The binder covers a mostly nonpolar surface on one side of the target. The target is an outer membrane protein beta-barrel domain-containing protein from Anaeromyxobacter, and proteins of this family fold as a closed cylinder of beta strands. The binder is a minibinder, a small helical protein. Structures and binding effects alike are computed from models here, and no experiment has tested them.

Target sequence: MTKFAWSVLALALLGAPAAARAGGLLELSVGSGARIDPSPTERIPTNVMLTAGYGFADMLKLELGAVANLGDVEDSKFDVDLRPMLVVSPPLFPVYLRGIMTVNSLVEEPVKIGYGGALGVRLGVMGLGAFVEAGVLARIVEVPDAAGVTHDKTFTIVEGRIGGYWD

Starting binder sequence: SLDEELAADFLKKAGEAQKAADEGDDEKTEEKLEELLESLAKIIVEAPNAPAYAIPAAFILIFKLVENPNLRKAFREIVHR

The predicted pose of the binder on its target:
């Protein structure tokens, strides 16, 4: 995700307008699911995601989602998470893959980084459509132990998402 | 083109902000990050094909913030003003 990802993004910024004719896109979606590891399984808050993106090749799209978790609005903390995403969407199939990075709370400490993927189906006409997807996210969370020493722990989350897109 | 000029300006300012952050100069880092954020805003507002340039620029900014604690510190100072 580090140096290679930066190189790919820099090259896309310099070359994508010359190589691709795809326009911008917007998505609005609702997601929910459960943390399945560590035990016990707990439901996660329902979230709403607004996504902007563009296609830079026939089957590749870069997308940036802003996620508001509906259960996290109780403090003065900034509670919007960001999801840089890469979507692989073959032109022959309605099935797509979504690679996901999650970035929690750039404004509040500590910053939490996650990653995951999703598989989805979309169907649309005339630049407007709907999608449904299911995915798995791995999030790194700092958890204090009984002695007050924090340790990183990976939460495994399954998430379903349904939404609409306009491109 | 204007799109390419704005994108080049963003990349230059991203490098300057990263350099200041790497040097540990908090005041310079904050100044350069403000300039970088302004450059991104210009792409969003002024670029004829804004999505094609603003989205990659935003990815670059996010990845730099993730990688660099000094840059995040500056970001928090700007946001909390």
């Amino acid at each position: 995700m580090t140096k290679f990802a930066w190189s790919v993004l820099a090259l896309a910024l310099l070359g994508a307008p010359a190589a691709a004719r795809a326009g911008g896109l917007l998505e609005l979606s609702v997601g929910s699911g459960a943390r399945i590891d560590p035990s016990p399984t707990e439901r996660i808050p329902t979230n709403v995601m607004l996504t902007a993106g563009y296609g830079f090749a026939d089957m590749l799209k870069l997308e940036l989602g802003a996620v508001a978790n509906l259960g996290d609005v109780e403090d003065s903390k900034f509670d919007v998470d960001l999801r840089p995403m890469l979507v692989v969407s073959p032109p022959l199939f309605p099935v797509y893959l979504r690679g996901i990075m999650t970035v929690n709370s750039l404004v509040e400490e500590p910053v939490k980084i996650g990653y995951g993927g999703a598989l989805g189906v979309r169907l649309g006409v005339m630049g407007l459509g709907a999608f449904v997807e299911a995915g798995v996210l791995a999030r790194i969370v700092e958890v204090p132990d009984a002695a007050g020493v924090t340790h990183d722990k990976t939460f495994t989350i399954v998430e379903g998402r349904i939404g609409g897109y306009w491109d | 083109s204007l799109d390419e000029e704005l994108a080049a300006d963003f990349l230059k300012k991203a490098g300057e902000a990263q350099k200041a952050a790497d040097e540990g100069d908090d005041e310079k880092t904050e100044e350069k990050l403000e300039e970088l954020l302004e450059s991104l805003a210009k792409i969003i507002v002024e670029a004829p094909n804004a999505p094609a340039y603003a989205i990659p620029a935003a990815f670059i900014l996010i990845f730099k913030l993730v990688e660099n604690p000094n840059l995040r510190k500056a970001f928090r100072e700007i946001v909390h003003r």

Three regions of the target matter. The first is a segment near its start, with L13, L14, P17 and A18 leading into a loop at R21 to G24. The second is a set of strands presenting Y54, L62, L64, L82, P84, M101, V103 and I113, a largely greasy patch with the acidic E63 among them. The third is a loop from L106 to V111, where L106 and V107 sit beside the acidic E108 and E109. The binder meets this surface mainly with helices 3 and 4, and helix 2 lies near the target's first segment.

Each trial below changes the parent sequence, meaning the best design so far. Before reading on from each heading, try to predict the result from the chemistry.

## Trial 1: F63→N

The mutation F63→N scores far below the parent sequence, which stays as it is. Binder residue F63 is on helix 3, where its aromatic ring packs against target residue M101. With N63, the model no longer settles on a trustworthy placement of the binder, so there are no new contacts to read. A likely reason is polarity: asparagine is smaller and polar, and offers little to a nonpolar methionine.

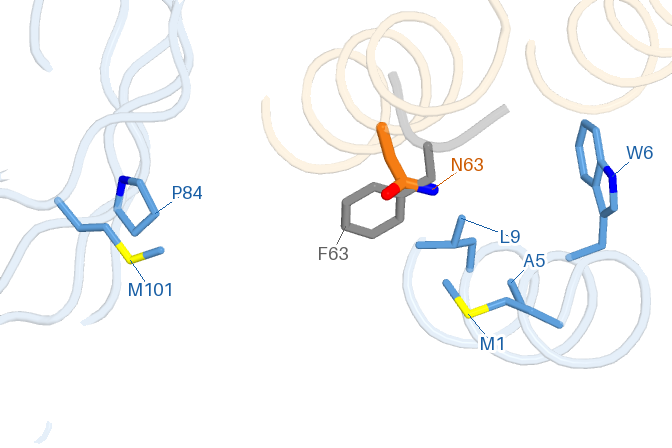
Close-up of F63→N, with the old side chain in gray, the new one in orange and target residues including P84 and M101 in blue. The close-ups each come from a single predicted structure, whose polar contacts are dashed; the description keeps to bonds found in a majority of the models.

## Trial 2: H80→R

H80→R is predicted to bind better than the parent sequence, and becomes the new parent. Position 80 is on helix 4, near the target's acidic loop. H80 makes only slight contact with V107, whereas R80 forms a salt bridge with E108. Opposite charges probably help here, although the binder also shifts in the model, so the salt bridge may not be the whole story.

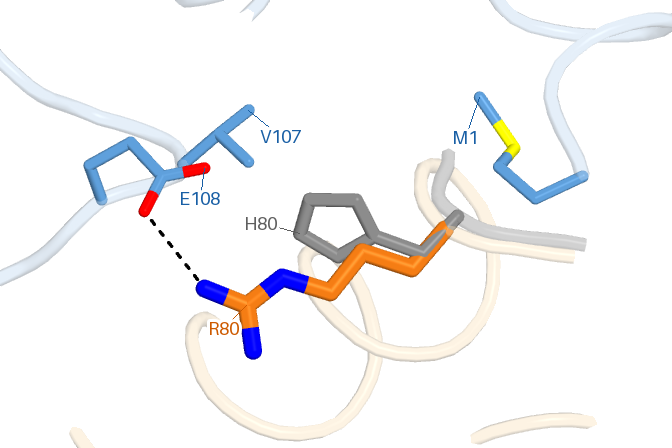
Close-up of H80→R, with the old binder laid onto the new pose and target residues V107 and E108 drawn.

## Trial 3: I44→Y

The mutation I44→Y scores below the parent sequence, so the parent keeps I44. This residue is on helix 2, beside the target's first segment, and in the parent it only grazes L11. Y44 reaches more of the target: it packs against L11, A12 and G15, and its side chain hydrogen-bonds to the backbone of A12 and G15. These contacts look favorable, so they do not explain the lower score. More contact at one position need not mean a better predicted complex.

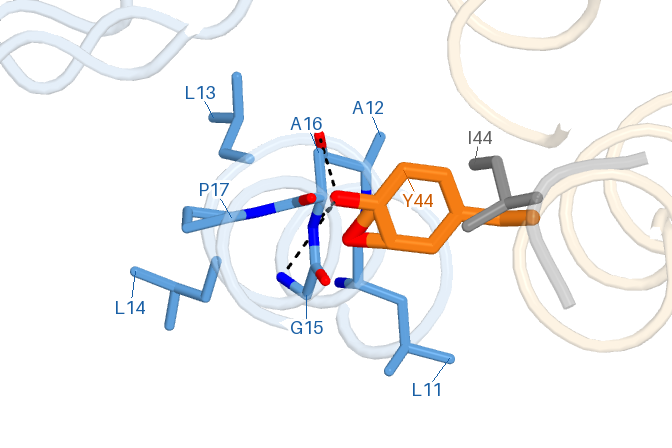
Close-up of I44→Y, with target residues L11 to P17 drawn.

## Trial 4: N49→F + I78→L + V79→L

Together, these three mutations are predicted to bind far worse than the parent sequence, which is unchanged. N49, in a loop, lightly touches A22 and Y54. On helix 4, I78 lightly touches F4, while V79 packs against V107. The model of the triple variant gives no reliable placement, so the new contacts are unknown. All three replacements are nonpolar, and two of them merely exchange one greasy side chain for another. Nothing here shows which mutation does the damage.

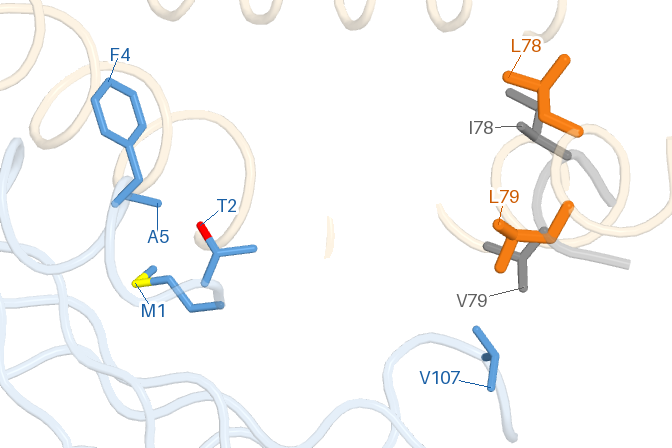
Close-up of V79→L and I78→L, with target residues including F4 and V107 drawn.

## Trial 5: R81→L

R81→L scores below the parent sequence, and R81 is retained. The residue is in the loop at the binder's end, where it has slight contact with T2. L81 has equally slight contact with K77 instead. The larger changes are next door: V79 no longer packs against V107, and R80 loses its salt bridge with E108. I44 gains packing on A12. One plausible reason for the lower score is the loss of a positive charge close to an acidic loop.

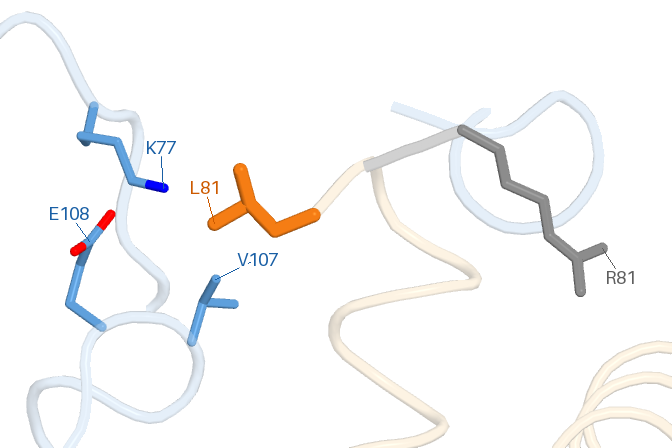
Close-up of R81→L, with the old binder laid onto the new pose and target residues K77, V107 and E108 drawn.

## Trial 6: F59→L

The mutation F59→L is predicted to bind far worse, and the parent sequence keeps F59. This helix 3 residue packs against L62, E63 and P84 on the target's strands. For L59 the model finds no dependable pose, so only the old contacts can be discussed. Leucine is nonpolar like phenylalanine but has no aromatic ring, and that loss may be what matters.

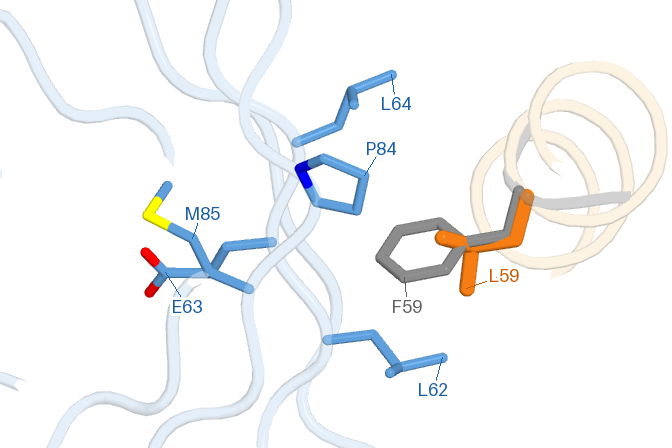
Close-up of F59→L, with the variant laid onto the earlier design's pose and target residues L62, E63, L64, P84 and M85 drawn.

## Trial 7: I55→V

I55→V scores far below the parent sequence, which does not change. I55 is on helix 3 and packs against a run of target residues: A52, G53, Y54 and L62. V55 leaves the model without a clear placement. Valine is equally greasy but slightly smaller, so it may fill this site less well. Even so, the drop is large for so modest a change, and the contacts do not account for its size.

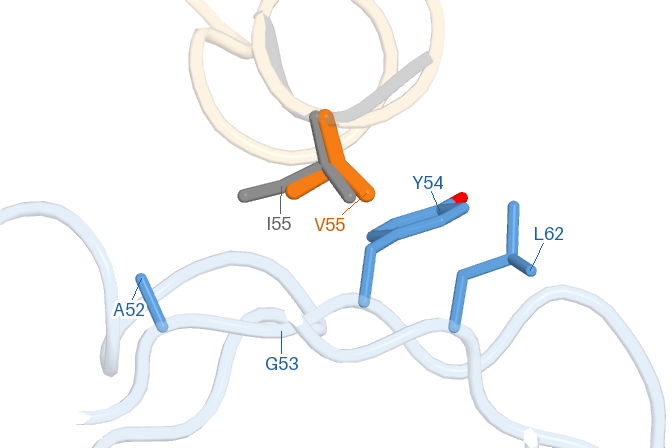
Close-up of I55→V, with the variant laid onto the earlier design's pose and target residues A52, G53, Y54 and L62 drawn.

## Trial 8: E34→R + L65→K + E77→Q

This combination is predicted to bind far worse than the parent sequence, so none of its mutations is kept. E34 on helix 2 and E77 on helix 4 have no steady contact with the target. L65 on helix 3 does, packing against L106. The variant has no dependable pose. Putting a charged lysine against a nonpolar leucine is the most obvious suspect, but the three mutations are never separated, so the blame stays unassigned.

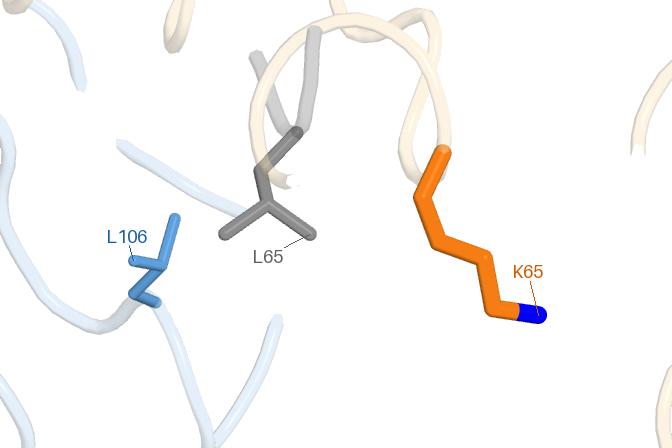
Close-up of L65→K, with the variant laid onto the earlier design's pose and target residue L106 drawn.

## Trial 9: I55→S

The mutation I55→S scores far below the parent sequence, and I55 remains. This is the position from trial 7, packed against A52, G53, Y54 and L62. Again the model cannot place the variant with confidence. Serine is both smaller than isoleucine and polar, so it probably suits this largely nonpolar contact poorly.

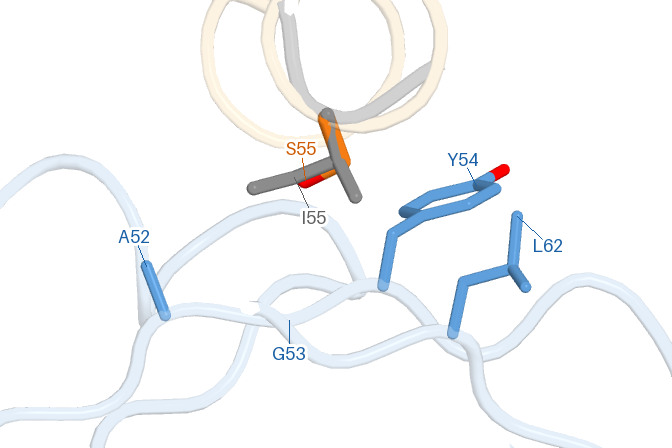
Close-up of I55→S, with the variant laid onto the earlier design's pose and target residues A52, G53, Y54 and L62 drawn.

## Trial 10: E34→G + V79→S + R80→K

As a set, these mutations are predicted to bind far worse, and the parent sequence stands. E34 has no steady contact with the target. On helix 4, V79 packs against V107 and R80 forms its salt bridge with E108. No trustworthy pose emerges for the variant. R80→K keeps the positive charge, while V79→S replaces a greasy side chain with a small polar one. Either change, or the loss of E34, could contribute, and this trial cannot tell them apart.

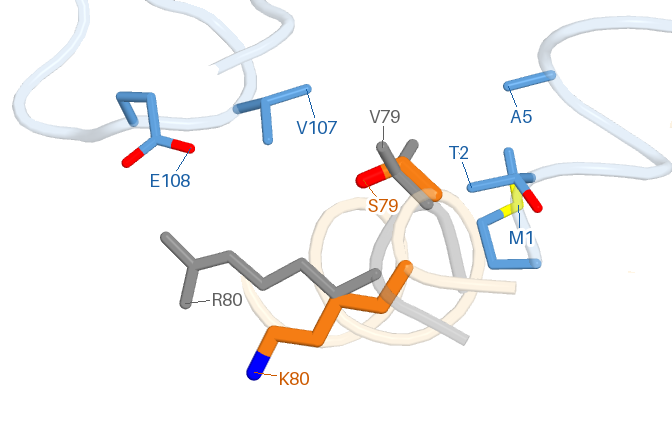
Close-up of V79→S and R80→K, with the variant laid onto the earlier design's pose and target residues including V107 and E108 drawn.

## Trial 11: R81→W

R81→W scores far below the parent sequence, which again keeps R81. The arginine itself only brushes T2, and W81 yields no reliable pose. As with leucine in trial 5, the mutation removes a positive charge near E108 and E109, which may be part of the cost. The slight contact made by R81 does not explain so large a drop.

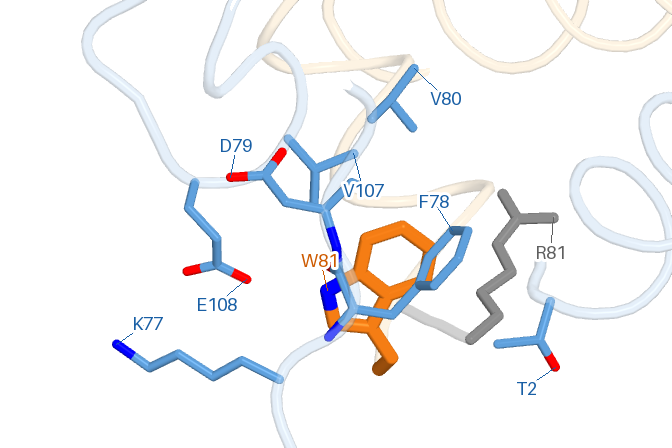
Close-up of R81→W, with the variant laid onto the earlier design's pose and target residues including T2, K77 and E108 drawn.

## Trial 12: F59→H

The mutation F59→H is predicted to bind better, and H59 enters the parent sequence. F59 packs against L62, E63 and P84. H59 keeps those contacts, adds L64, and its side chain hydrogen-bonds to the backbone of E63. Nearby, P56 now packs against L62 and F63 against P84, while the salt bridge between R80 and E108 is lost. Histidine is both aromatic and polar, which probably lets it pack on this strand and hydrogen-bond to it as well.

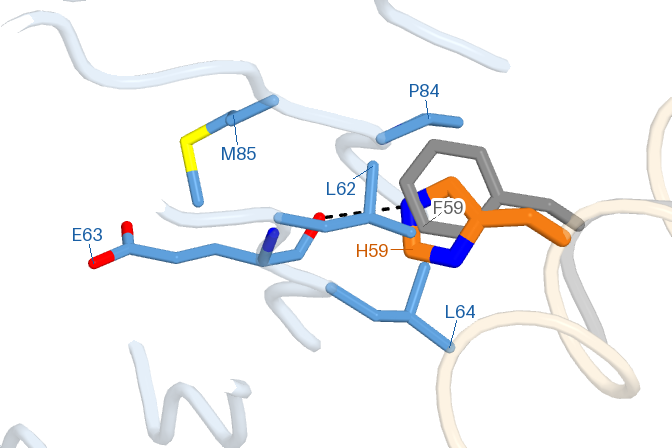
Close-up of F59→H, with target residues L62, E63, L64, P84 and M85 drawn.

## Trial 13: E27→D + V45→E + I62→L

The three mutations together score above the parent sequence, and all are carried forward. D27, like E27, has no steady contact with the target. On helix 2, the backbone of V45 hydrogen-bonds to R21, whereas E45 only touches R21 lightly. On helix 3, I62 packs against L64 and L82, and L62 packs against L82, P84 and V103. I44 also gains packing on A18 and a backbone hydrogen bond to R21, and P51 gains packing on G23. The binder's L62 remains a greasy residue on a greasy patch, which fits the result, but the gain belongs to the set and not to any one member.

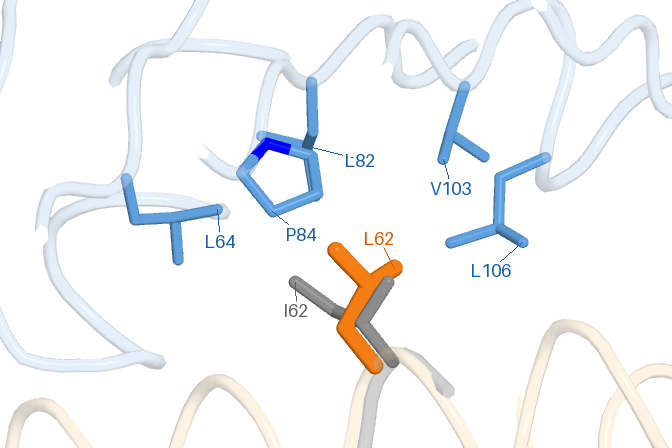
Close-up of I62→L, with target residues L64, L82, P84, V103 and L106 drawn.

## Trial 14: A52→G

A52→G scores level with the parent sequence, which keeps A52. This helix 3 residue packs against the target's Y54, and G52 merely touches it. Packing by A50 and P51 on R21 is lost, while P51 gains packing on A19. Glycine has almost no side chain, but alanine's is small too, so there is perhaps little to lose.

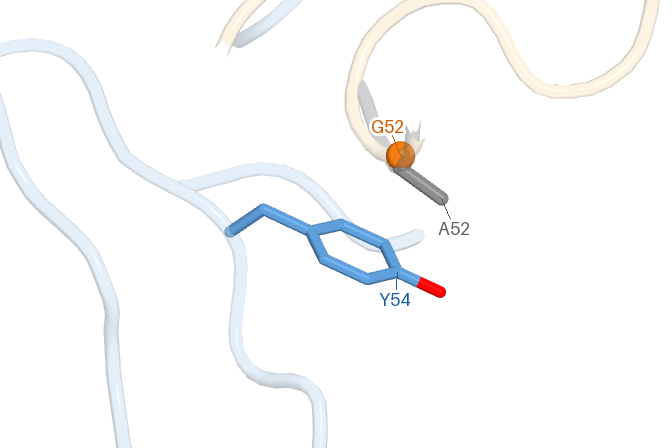
Close-up of A52→G, with target residue Y54 drawn.

## Trial 15: A54→F + I55→A + F75→W

This trio is predicted to bind far worse, and the parent sequence is unchanged. On helix 3, A54 lightly touches L14 and A18, while F54 packs against G15 and A18. I55 gives up its packing on A52, G53, Y54 and L62, and A55 has only slight contact with Y54 and L62. On helix 4, F75 packs against V107, but W75 just grazes S7. I44 also loses A18, P51 loses G23, and R80 loses the salt bridge with E108 that the parent's model contains. The small alanine probably fills the site of I55 poorly, but the trial does not isolate its effect.

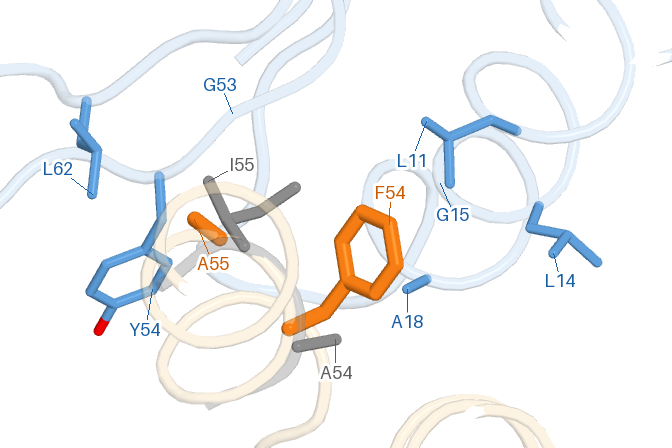
Close-up of I55→A and A54→F, with target residues including G15, A18, Y54 and L62 drawn.

## Trial 16: H59→F

The mutation H59→F scores far below the parent sequence, so H59 stays. H59 packs against L62, E63, L64 and P84, and its side chain hydrogen-bonds to the backbone of E63. F59 leaves the model without a convincing pose. Phenylalanine is aromatic but cannot make that hydrogen bond, a likely part of the cost. The starting design carried F59 too, but in a different sequence background, so the size of the drop may depend on the later mutations.

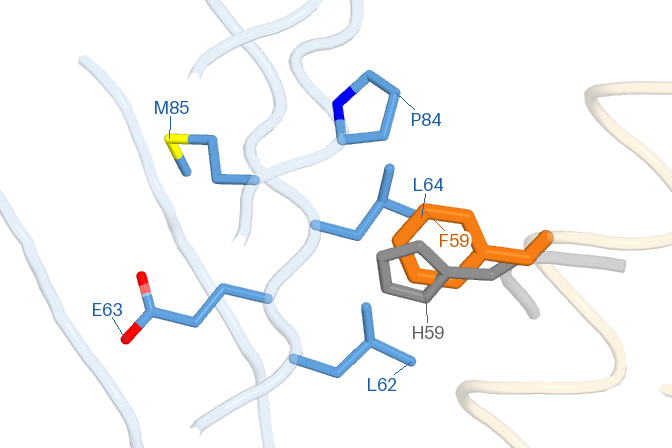
Close-up of H59→F, with target residues L62, E63, L64, P84 and M85 drawn.

## Trial 17: R72→M

R72→M is predicted to bind worse than the parent sequence, which retains R72. This helix 4 arginine packs against L106, E109 and V111 and forms a salt bridge with E109. M72 packs only against L106. R76 partly compensates, packing on E109 and using its side chain to hydrogen-bond to the backbone of L106 and E108. However, L65 loses L106, F75 loses V107, and R80 loses its salt bridge with E108. Methionine can pack on nonpolar neighbors but carries no charge to pair with E109, which probably explains some of the drop.

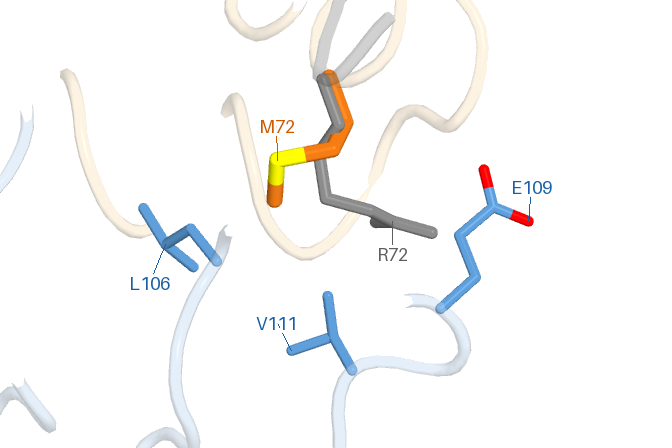
Close-up of R72→M, with target residues L106, E109 and V111 drawn.

## The best design and what the target wants

The best design is the parent sequence left after trial 17. It differs from the start by H80→R, F59→H, E27→D, V45→E and I62→L, and is predicted to bind far better than the starting design.

Final binder sequence: SLDEELAADFLKKAGEAQKAADEGDDDKTEEKLEELLESLAKIIEEAPNAPAYAIPAAHILLFKLVENPNLRKAFREIVRR

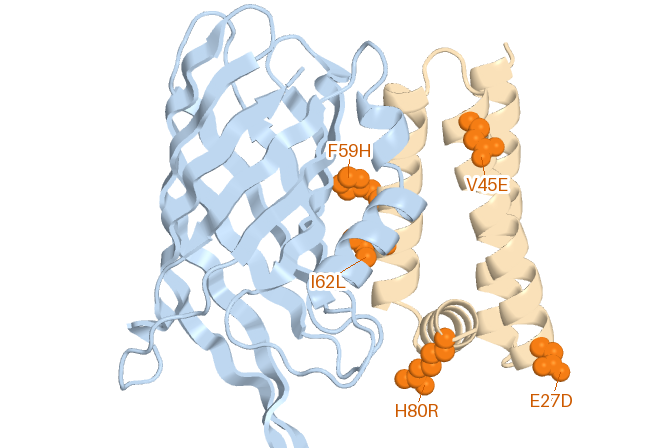
The whole final complex, with the target in pale blue, the binder in pale orange and the side chains that differ from the start as orange spheres.

On the strands, the predictions favor a greasy helix 3. Position 55 wants isoleucine against A52, G53, Y54 and L62: valine and serine each score far lower alone, and alanine fails within a set. Position 63 favors phenylalanine over polar asparagine, near P84 and M101. Leucine at position 62 suits L82, P84 and V103, though its own contribution is not isolated. Position 59 favors histidine, which combines an aromatic ring with a hydrogen bond to the backbone of E63. Leucine does poorly there, and so does phenylalanine in the later background.

Along the acidic loop, the predictions favor positive charge on helix 4. R72 pairs with E109, and R80 pairs with E108, although that second salt bridge comes and goes between models. R76 also pairs with E109 but is never mutated. R81 is worth keeping, even though its contacts are slight. Between these charges, L65, F75 and V79 pack on nonpolar parts of the loop. Their replacements fail only in combinations, so keeping them is a cautious choice, not a proven need.

Near the target's first segment, I44 is favored over tyrosine despite tyrosine's extra contacts, and position 52 tolerates glycine as well as alanine. The main things to avoid are shrinking I55, putting a small polar residue at position 63, and removing the arginines that face the acidic loop.